# Designing a minibinder against a Pseudomonas inclusion body protein

The target was an inclusion body protein from Pseudomonas, or possibly one domain of it. The site in question was a surface of strands, bordered by loops and a bit of helix.

Target sequence: MSTDTSAPDTAVAHLLLIVDAESLLARYPQPSPAADTPTAIEPGFIFTLGGVHQPQAGDEAWNLRASIGQAFHLRGRTIALRAEHSVLIYRIALTGNDVLSPPELQVKPAQNIPTLDLENLDQPIAGTADDHFWRFTHLTPGVETFGISFMLVDTECQVLGYFQREIEVTVTEAGAP

Starting design, a 68-residue helical minibinder: SRELEELKKEEKDLIEAIYEEAKKSNSPYKSFSESHKEKLIEKVDEAENIEQLMNLLSVIIEIIRVLQ

Backbone model:
Amino acid sequence: MSTDTSAPDTAVAHLLLIVDAESLLARYPQPSPAADTPTAIEPGFIFTLGGVHQPQAGDEAWNLRASIGQAFHLRGRTIALRAEHSVLIYRIALTGNDVLSPPELQVKPAQNIPTLDLENLDQPIAGTADDHFWRFTHLTPGVETFGISFMLVDTECQVLGYFQREIEVTVTEAGAP
Amino acid sequence: SRELEELKKEEKDLIEAIYEEAKKSNSPYKSFSESHKEKLIEKVDEAENIEQLMNLLSVIIEIIRVLQ
């Protein structure tokens, strides 16, 4: 696509994939131990946030309204009562053509985040936390399918299992209401 | 306890308020659906202690931050 003549100076659009880790592990007590052959999961264990909700598309799809060139940042999070699990998205495969750029993983150190100096509790120090997300951009309006592969990891960084879900992404050009 | 039930009610009220904002024209919360609301409310009801409710609150706050 050689004619996208101006990158918009628009804010990045943010997307979340939220995984109900406790329910997923209960349903799949022996999920795949191999990243190359993740367990394909049934509907009902994830939901998607960001973009516009379209009732006829269901609760596990993205509907994006975007100018050509607009960037998206996609993050995975769990919805867990005990904070025992993390979701790490390790692969996003596209099945369509030229609607969205290939998603690329980015890891960015967080900005300084004030915290307590554990040796001087009445003074702040700067802390940092890494951020990671998958970045892609709008190329042409249309429909893509993301094959999203993620792992669930415990607090000791042990992989509990590898999972995969195909998610439809519909992108329309931003325009008049 | 009474504190647990009061916090559950407050978190459910917050979730309902997000959904009411999502229904407004041009809301940044347009992707937040009734089924998303119902799932979060179900998780609040399943919580057994304050720590679990605080974990859910941090997810709710991240949803607000991302959607803005």
């Amino acid at each position: 696509m050689s004619t996208d003549t101006s990158a918009p100076d628009t804010a990045v659009a943010h997307l979340l994939l939220i995984v109900d880790a406790e329910s997923l592990l209960a349903r799949y007590p022996q999920p795949s131990p191999a990243a190359d052959t993740p367990t394909a999961i049934e509907p009902g264990f994830i939901f998607t946030l960001g973009g516009v909700h379209q009732p006829q598309a269901g609760d596990e799809a993205w509907n994006l309204r975007a100018s050509i060139g607009q960037a998206f940042h996609l993050r995975g999070r769990t919805i867990a009562l005990r904070a025992e699990h993390s979701v790490l998205i390790y692969r996003i495969a596209l099945t369509g053509n030229d609607v969205l750029s290939p998603p690329e993983l980015q890891v960015k150190p967080a900005q300084n985040i004030p915290t307590l100096d554990l040796e001087n509790l009445d003074q702040p120090i700067a802390g940092t936390a890494d951020d990671h997300f998958w970045r892609f951009t709008h190329l042409t309006p249309g429909v893509e399918t993301f094959g999203i592969s993620f792992m669930l990891v415990d607090t000791e960084c042990q992989v509990l299992g590898y999972f995969q879900r195909e998610i439809e992404v519909t992108v329309t050009e931003a325009g008049a209401p | 306890s009474r504190e647990l039930e009061e916090l559950k009610k407050e978190e459910k009220d917050l979730i309902e308020a997000i959904y009411e904002e999502a229904k407004k024209s041009n809301s940044p919360y347009k992707s937040f659906s009734e089924s998303h609301k119902e799932k979060l409310i179900e998780k609040v009801d399943e919580a057994e202690n304050i720590e679990q409710l605080m974990n859910l609150l941090s997810v709710i706050i991240e949803i607000i931050r991302v959607l803005q």

All structures and binding outcomes here were computed, and none was measured. Each trial changed the binder and was compared with the baseline, the best design up to that point.

## Helix 2 and the surface around target F47

Trial 1 made S33N/H36L, in a loop and in helix 2. The starting design had no reliable placement on the target, so neither old residue had known contacts. The variant came out far ahead in the prediction and became the baseline. L36 lay against target F47 and L49, and N33 hydrogen-bonded to target D59. Leucine plausibly suited that greasy patch better than polar histidine, though the two changes were not separated.

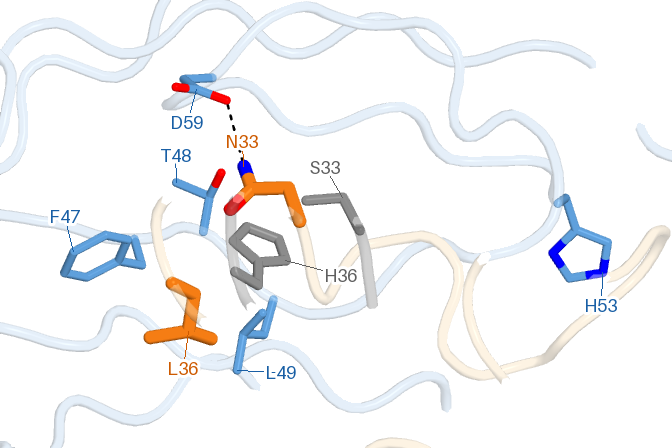
H36L and S33N near target F47, L49 and D59, with old side chains gray, new ones orange and target residues blue. Only one of the repeated predictions is pictured each time, with dashes for its possible hydrogen bonds; the discussion ignores those that don't recur across predictions.

Trial 2 made S27G/K39R/V59L. Loop residue S27 had grazed target V52, and V59 in helix 3 had rested on target I79. K39 in helix 2 had touched target F47 and I79 and formed a salt bridge with D20. The result was expected to be a stronger binder, and all three changes were kept. R39 bridged to both target D20 and E22 and hydrogen-bonded to S23, L59 reached target R77 as well as I79, and G27 only brushed target G51. Arginine's broad charged tip and leucine's extra reach may both have helped.

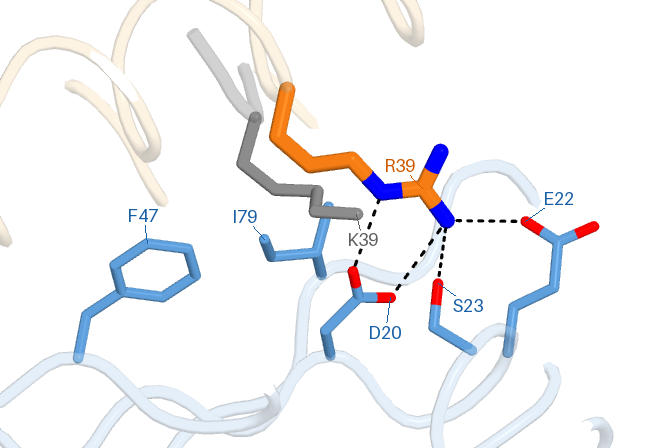
K39R beside target D20, E22, S23, F47 and I79.

Trial 3 made L36N/Q52N. L36 had covered target F47 and L49, while Q52 in helix 3 had leaned on target L81 and R82. The pair fell far behind in the prediction and was dropped. N36 lost target L49, and N52 lost R82 despite gaining a hydrogen bond to the L81 backbone. Putting an amide on a hydrophobic patch was a likely cost, though the shorter side chain at 52 may have contributed.

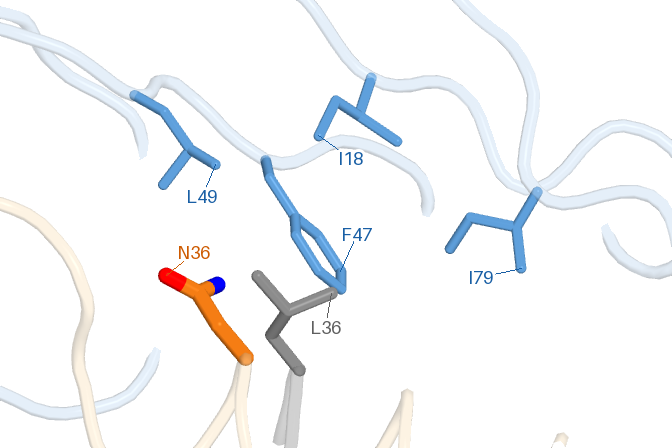
L36N with target I18, F47, L49 and I79.

Trial 4 made R39H alone, replacing the arginine that engaged target D20, E22 and S23. A weaker binder was expected, so R39 stayed. H39 hydrogen-bonded to target D20 and touched F47 and I79, but formed no salt bridges. Shorter and mostly neutral, histidine was probably a poorer partner for these acids.

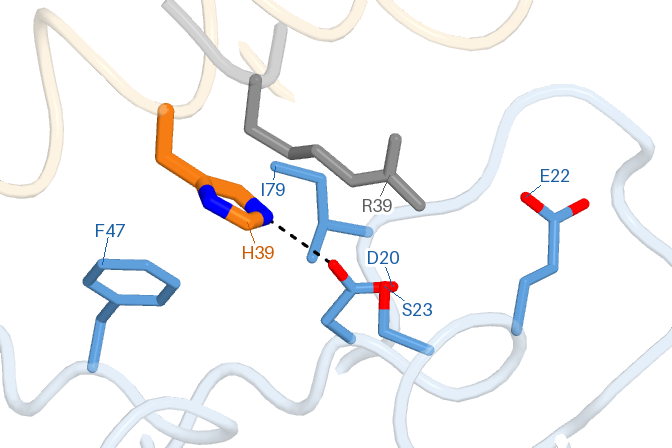
R39H among target D20, E22, S23, F47 and I79.

## Helix 3 and the target stretch from R77 to A83

Trial 5 made L56W, where the binder's leucine had sat against target L81. The prediction put it far behind the baseline. W56 touched both target I79 and L81, but binder N55 lost its hydrogen bond to the L81 backbone, and R39 fitted less closely against target D20. The bulky ring may have crowded its neighbors out of position.

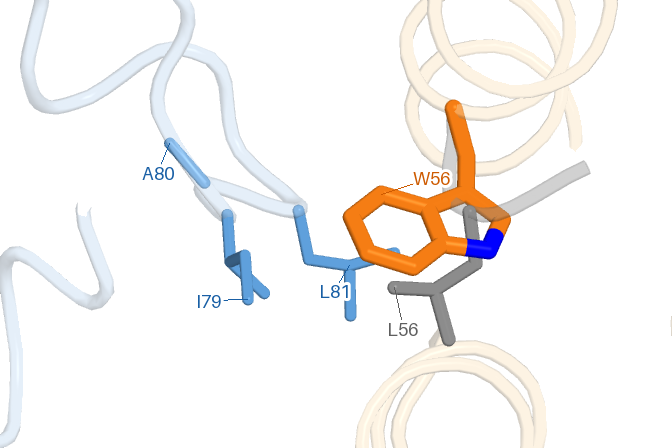
L56W next to target I79, A80 and L81.

Trial 6 made L40I/E62Q. L40 in helix 2 had contacted target I79, and E62 in helix 3 had lain against target L16 and R77, forming a salt bridge with the latter. This design was expected to be a much weaker binder. I40 retained target I79, while Q62 lost L16 and offered R77 a hydrogen bond in place of the salt bridge. The binder also shifted, and R39 let go of target E22 and S23. Losing the charge pair was a plausible cause, but isoleucine's branching could also have mattered.

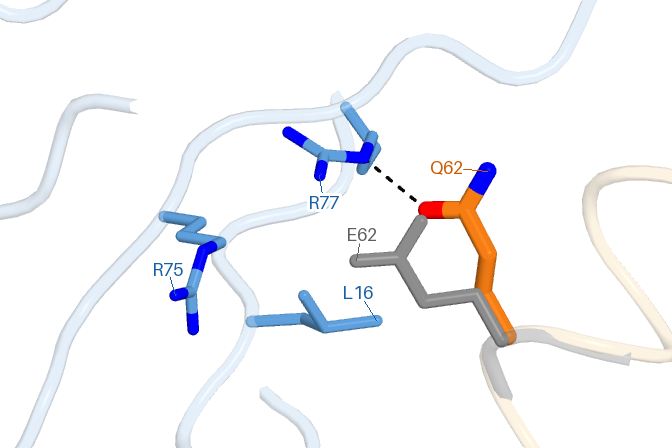
E62Q facing target L16, R75 and R77.

Trial 7 made E46F/L59S. E46 in helix 2 had sat near the like charge of target E22, and L59 had spanned target R77 and I79. The variant came out behind in the prediction. F46 only skimmed target L81, S59 kept just I79, and the binder moved, again taking R39 away from target E22 and S23. Any relief from charge repulsion seemed outweighed, perhaps by the loss of leucine's nonpolar bulk.

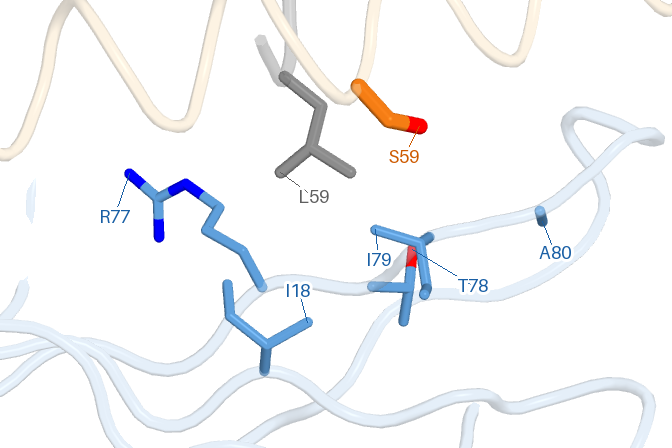
L59S near target R77, T78 and I79.

Trial 8 made L36V/N55R. L36 had contacted target F47 and L49, and N55 in helix 3 had hydrogen-bonded to the target L81 backbone. The combination was expected to be a weaker binder. R55 kept that bond and added target R82 and A83, but V36 no longer reached L49, and binder R39 lost its bridge to target E22. Valine may have been too short to cover the patch, although its effect was not isolated.

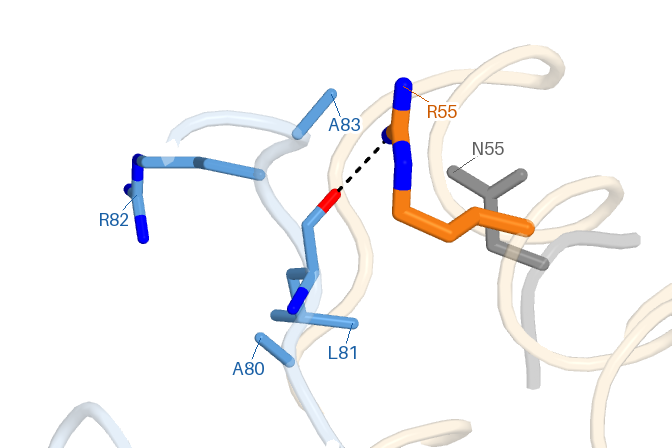
N55R alongside target L81, R82 and A83.

## The surface around target L49 and G50

Trial 9 made S31D/L36I. Loop residue S31 had touched target L49 and hydrogen-bonded to the G50 backbone, while L36 had sat on target F47 and L49. In the prediction, this design finished behind the baseline. I36 kept both partners, and D31 spread along target L49 to V52, bonding to the G50 and G51 backbones. The local contacts did not explain the setback. A shift of the binder, which separated R39 from target E22 and S23, may have been responsible.

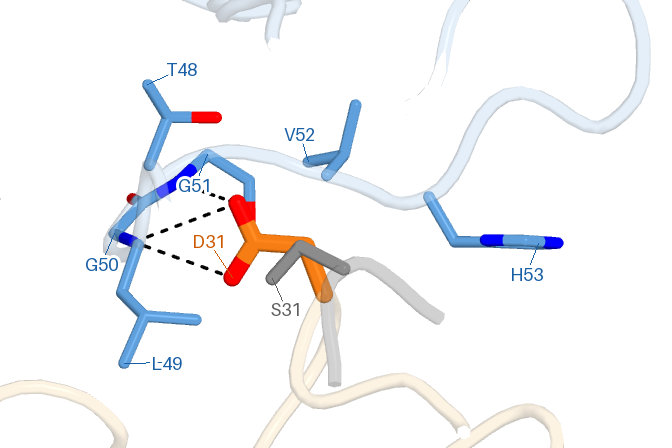
S31D against target L49, G50, G51 and V52.

Trial 10 made L36K/N55Y, replacing the leucine on target F47 and L49 and the asparagine bonded to the target L81 backbone. A far weaker binder was expected. K36 left target L49, kept F47, and reached D59 and the T48 backbone. Y55 traded its old bond for hydrogen bonds to target T78 and contact with A83. These new polar links apparently did not repay the lost hydrophobic cover or the loosening of binder R39 from target E22 and S23.

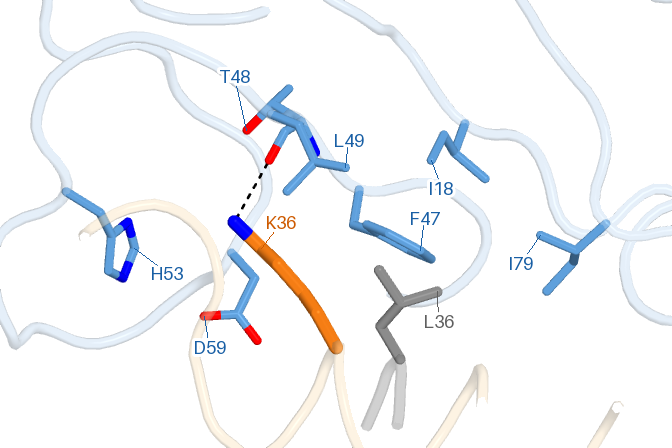
L36K near target F47, T48, L49 and D59.

Trial 11 made P28E/L36G/L59A. Loop residue P28 had just brushed target G51, L36 had covered target F47 and L49, and L59 had contacted target R77 and I79. The design landed far behind in the prediction and could no longer be placed reliably on the target. Trimming both leucines probably removed too much hydrophobic surface, and glycine may also have destabilized helix 2. The part played by P28E was unknown.

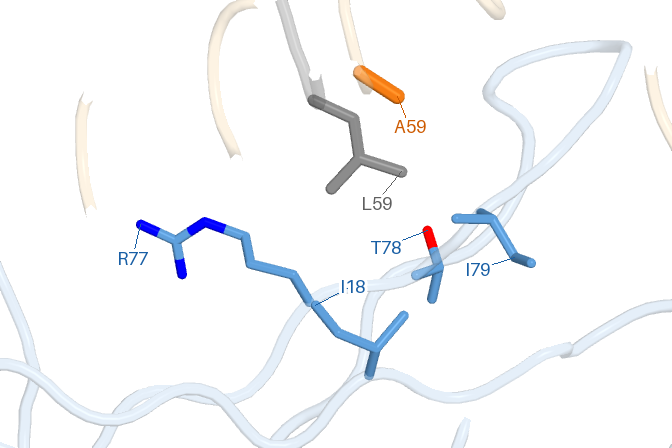
L59A with target I18, R77, T78 and I79.

Trial 12 made S31I alone, at the serine that touched target L49 and bonded to the G50 backbone. It was expected to be a weaker binder. I31 rested on target G50 but lost both the hydrogen bond and L49. A small hydroxyl side chain seemed to suit this exposed backbone better than a branched hydrocarbon.

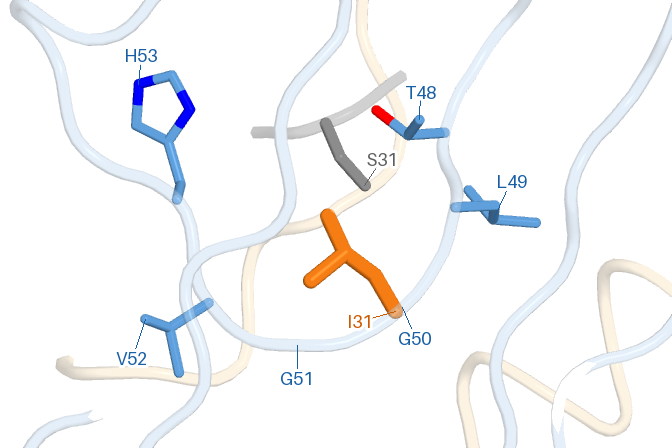
S31I beside target L49, G50 and G51.

## The surface around target I79 and L81

Trial 13 made A47I in the loop between helices 2 and 3, where the alanine had touched target L81. It came out ahead in the prediction and became the baseline. I47 contacted the same leucine, and binder N55 now settled against it too. The larger nonpolar side chain probably enclosed target L81 more fully.

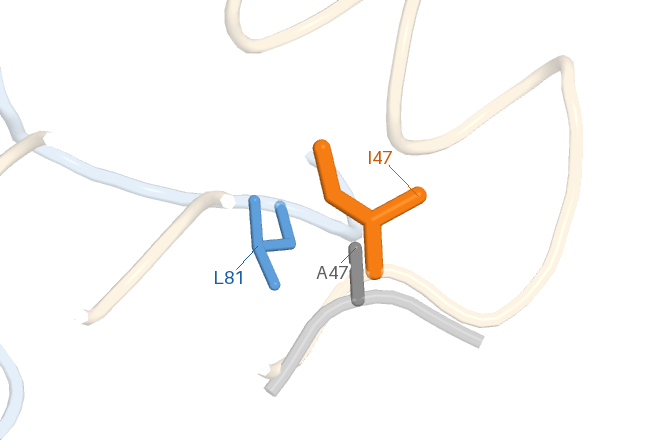
A47I next to target L81.

Trial 14 made E46S/L57F/I63Y. E46 had been near the like-charged target E22. In helix 3, L57 had made no lasting target contact, and I63 had nestled against target I18 and L49. The trio was expected to be a much weaker binder. S46 grazed target L81, and F57 still had no steady partner. Y63 kept target I18 but left L49 for L16, R77 and a hydrogen bond to the T78 backbone. The binder shifted and R39 lost target E22 and S23, perhaps because tyrosine was too large for the space.

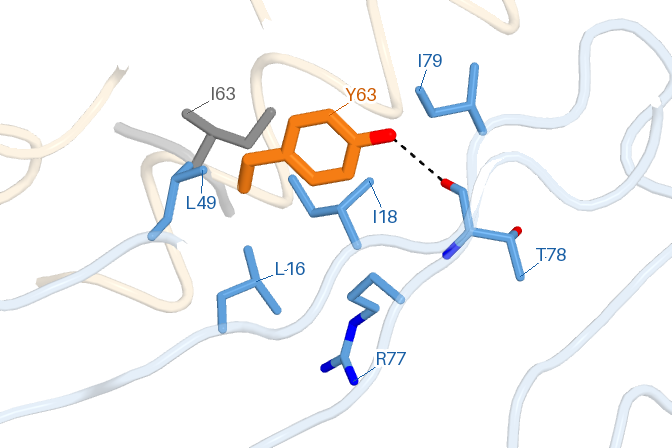
I63Y among target L16, I18, L49, R77 and T78.

Trial 15 made P28V/S35A/L59E. P28 had lightly touched the target's G50 to V52 loop, S35 in helix 2 had skimmed target F47, and L59 had lain on target R77 and I79. The prediction left this variant far behind. V28 and A35 remained marginal, while E59 gained a salt bridge to target R77 and contact with T78 but lost I79. Binder R39 also lost target E22 and S23. The new charge pair was probably a poor exchange for hydrophobic contact, though position 59 was never changed alone.

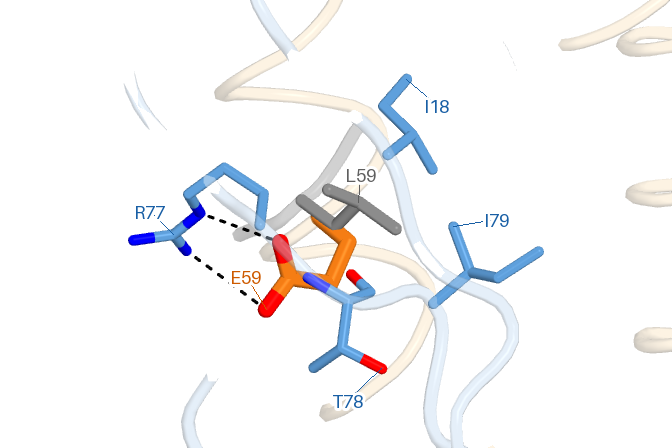
L59E near target R77, T78 and I79.

## The interface as a whole

The best design came from trial 13 and carried S27G/S33N/H36L/K39R/A47I/V59L. It was expected to be a far stronger binder than the start, and its modelled interface was confident.

Final sequence: SRELEELKKEEKDLIEAIYEEAKKSNGPYKSFNESLKERLIEKVDEIENIEQLMNLLSLIIEIIRVLQ

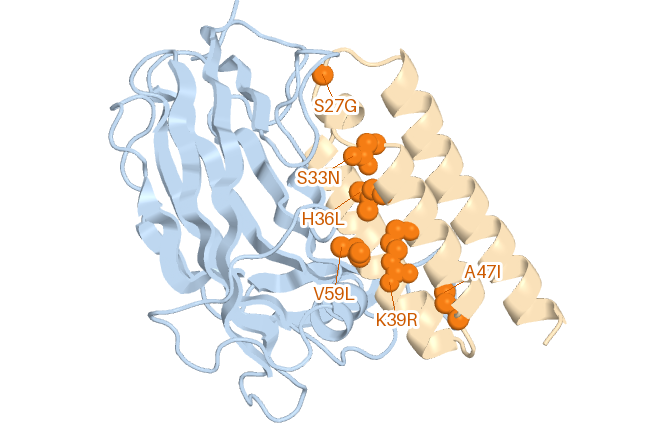
The final complex, with the target pale blue, the binder pale orange and side chains that differ from the start as orange spheres.

The predictions favored a core of medium-sized aliphatic side chains. Binder L36 covered target F47 and L49, L40 and L59 met target I79, and I47 and L56 flanked target L81. Binder I63 sat on target I18 and L49, with V66 against target H14, L15, L16 and L49.

Around that core, they favored complementary charges: binder R39 for target D20 and E22, K43 for target E22, and E62 for target R77. Binder S31 and N55 supplied compact polar groups for the target backbone at G50 and L81. The single changes gave the clearest evidence, supporting arginine at 39, serine at 31, isoleucine at 47 and leucine at 56.

The predictions disfavored small or polar replacements at binder positions 36 and 59 and large aromatics at 56 and 63, though most of these were tested alongside other changes. Extra local contacts were no guarantee of progress, and they often came at the expense of binder R39's hold on target E22 and S23.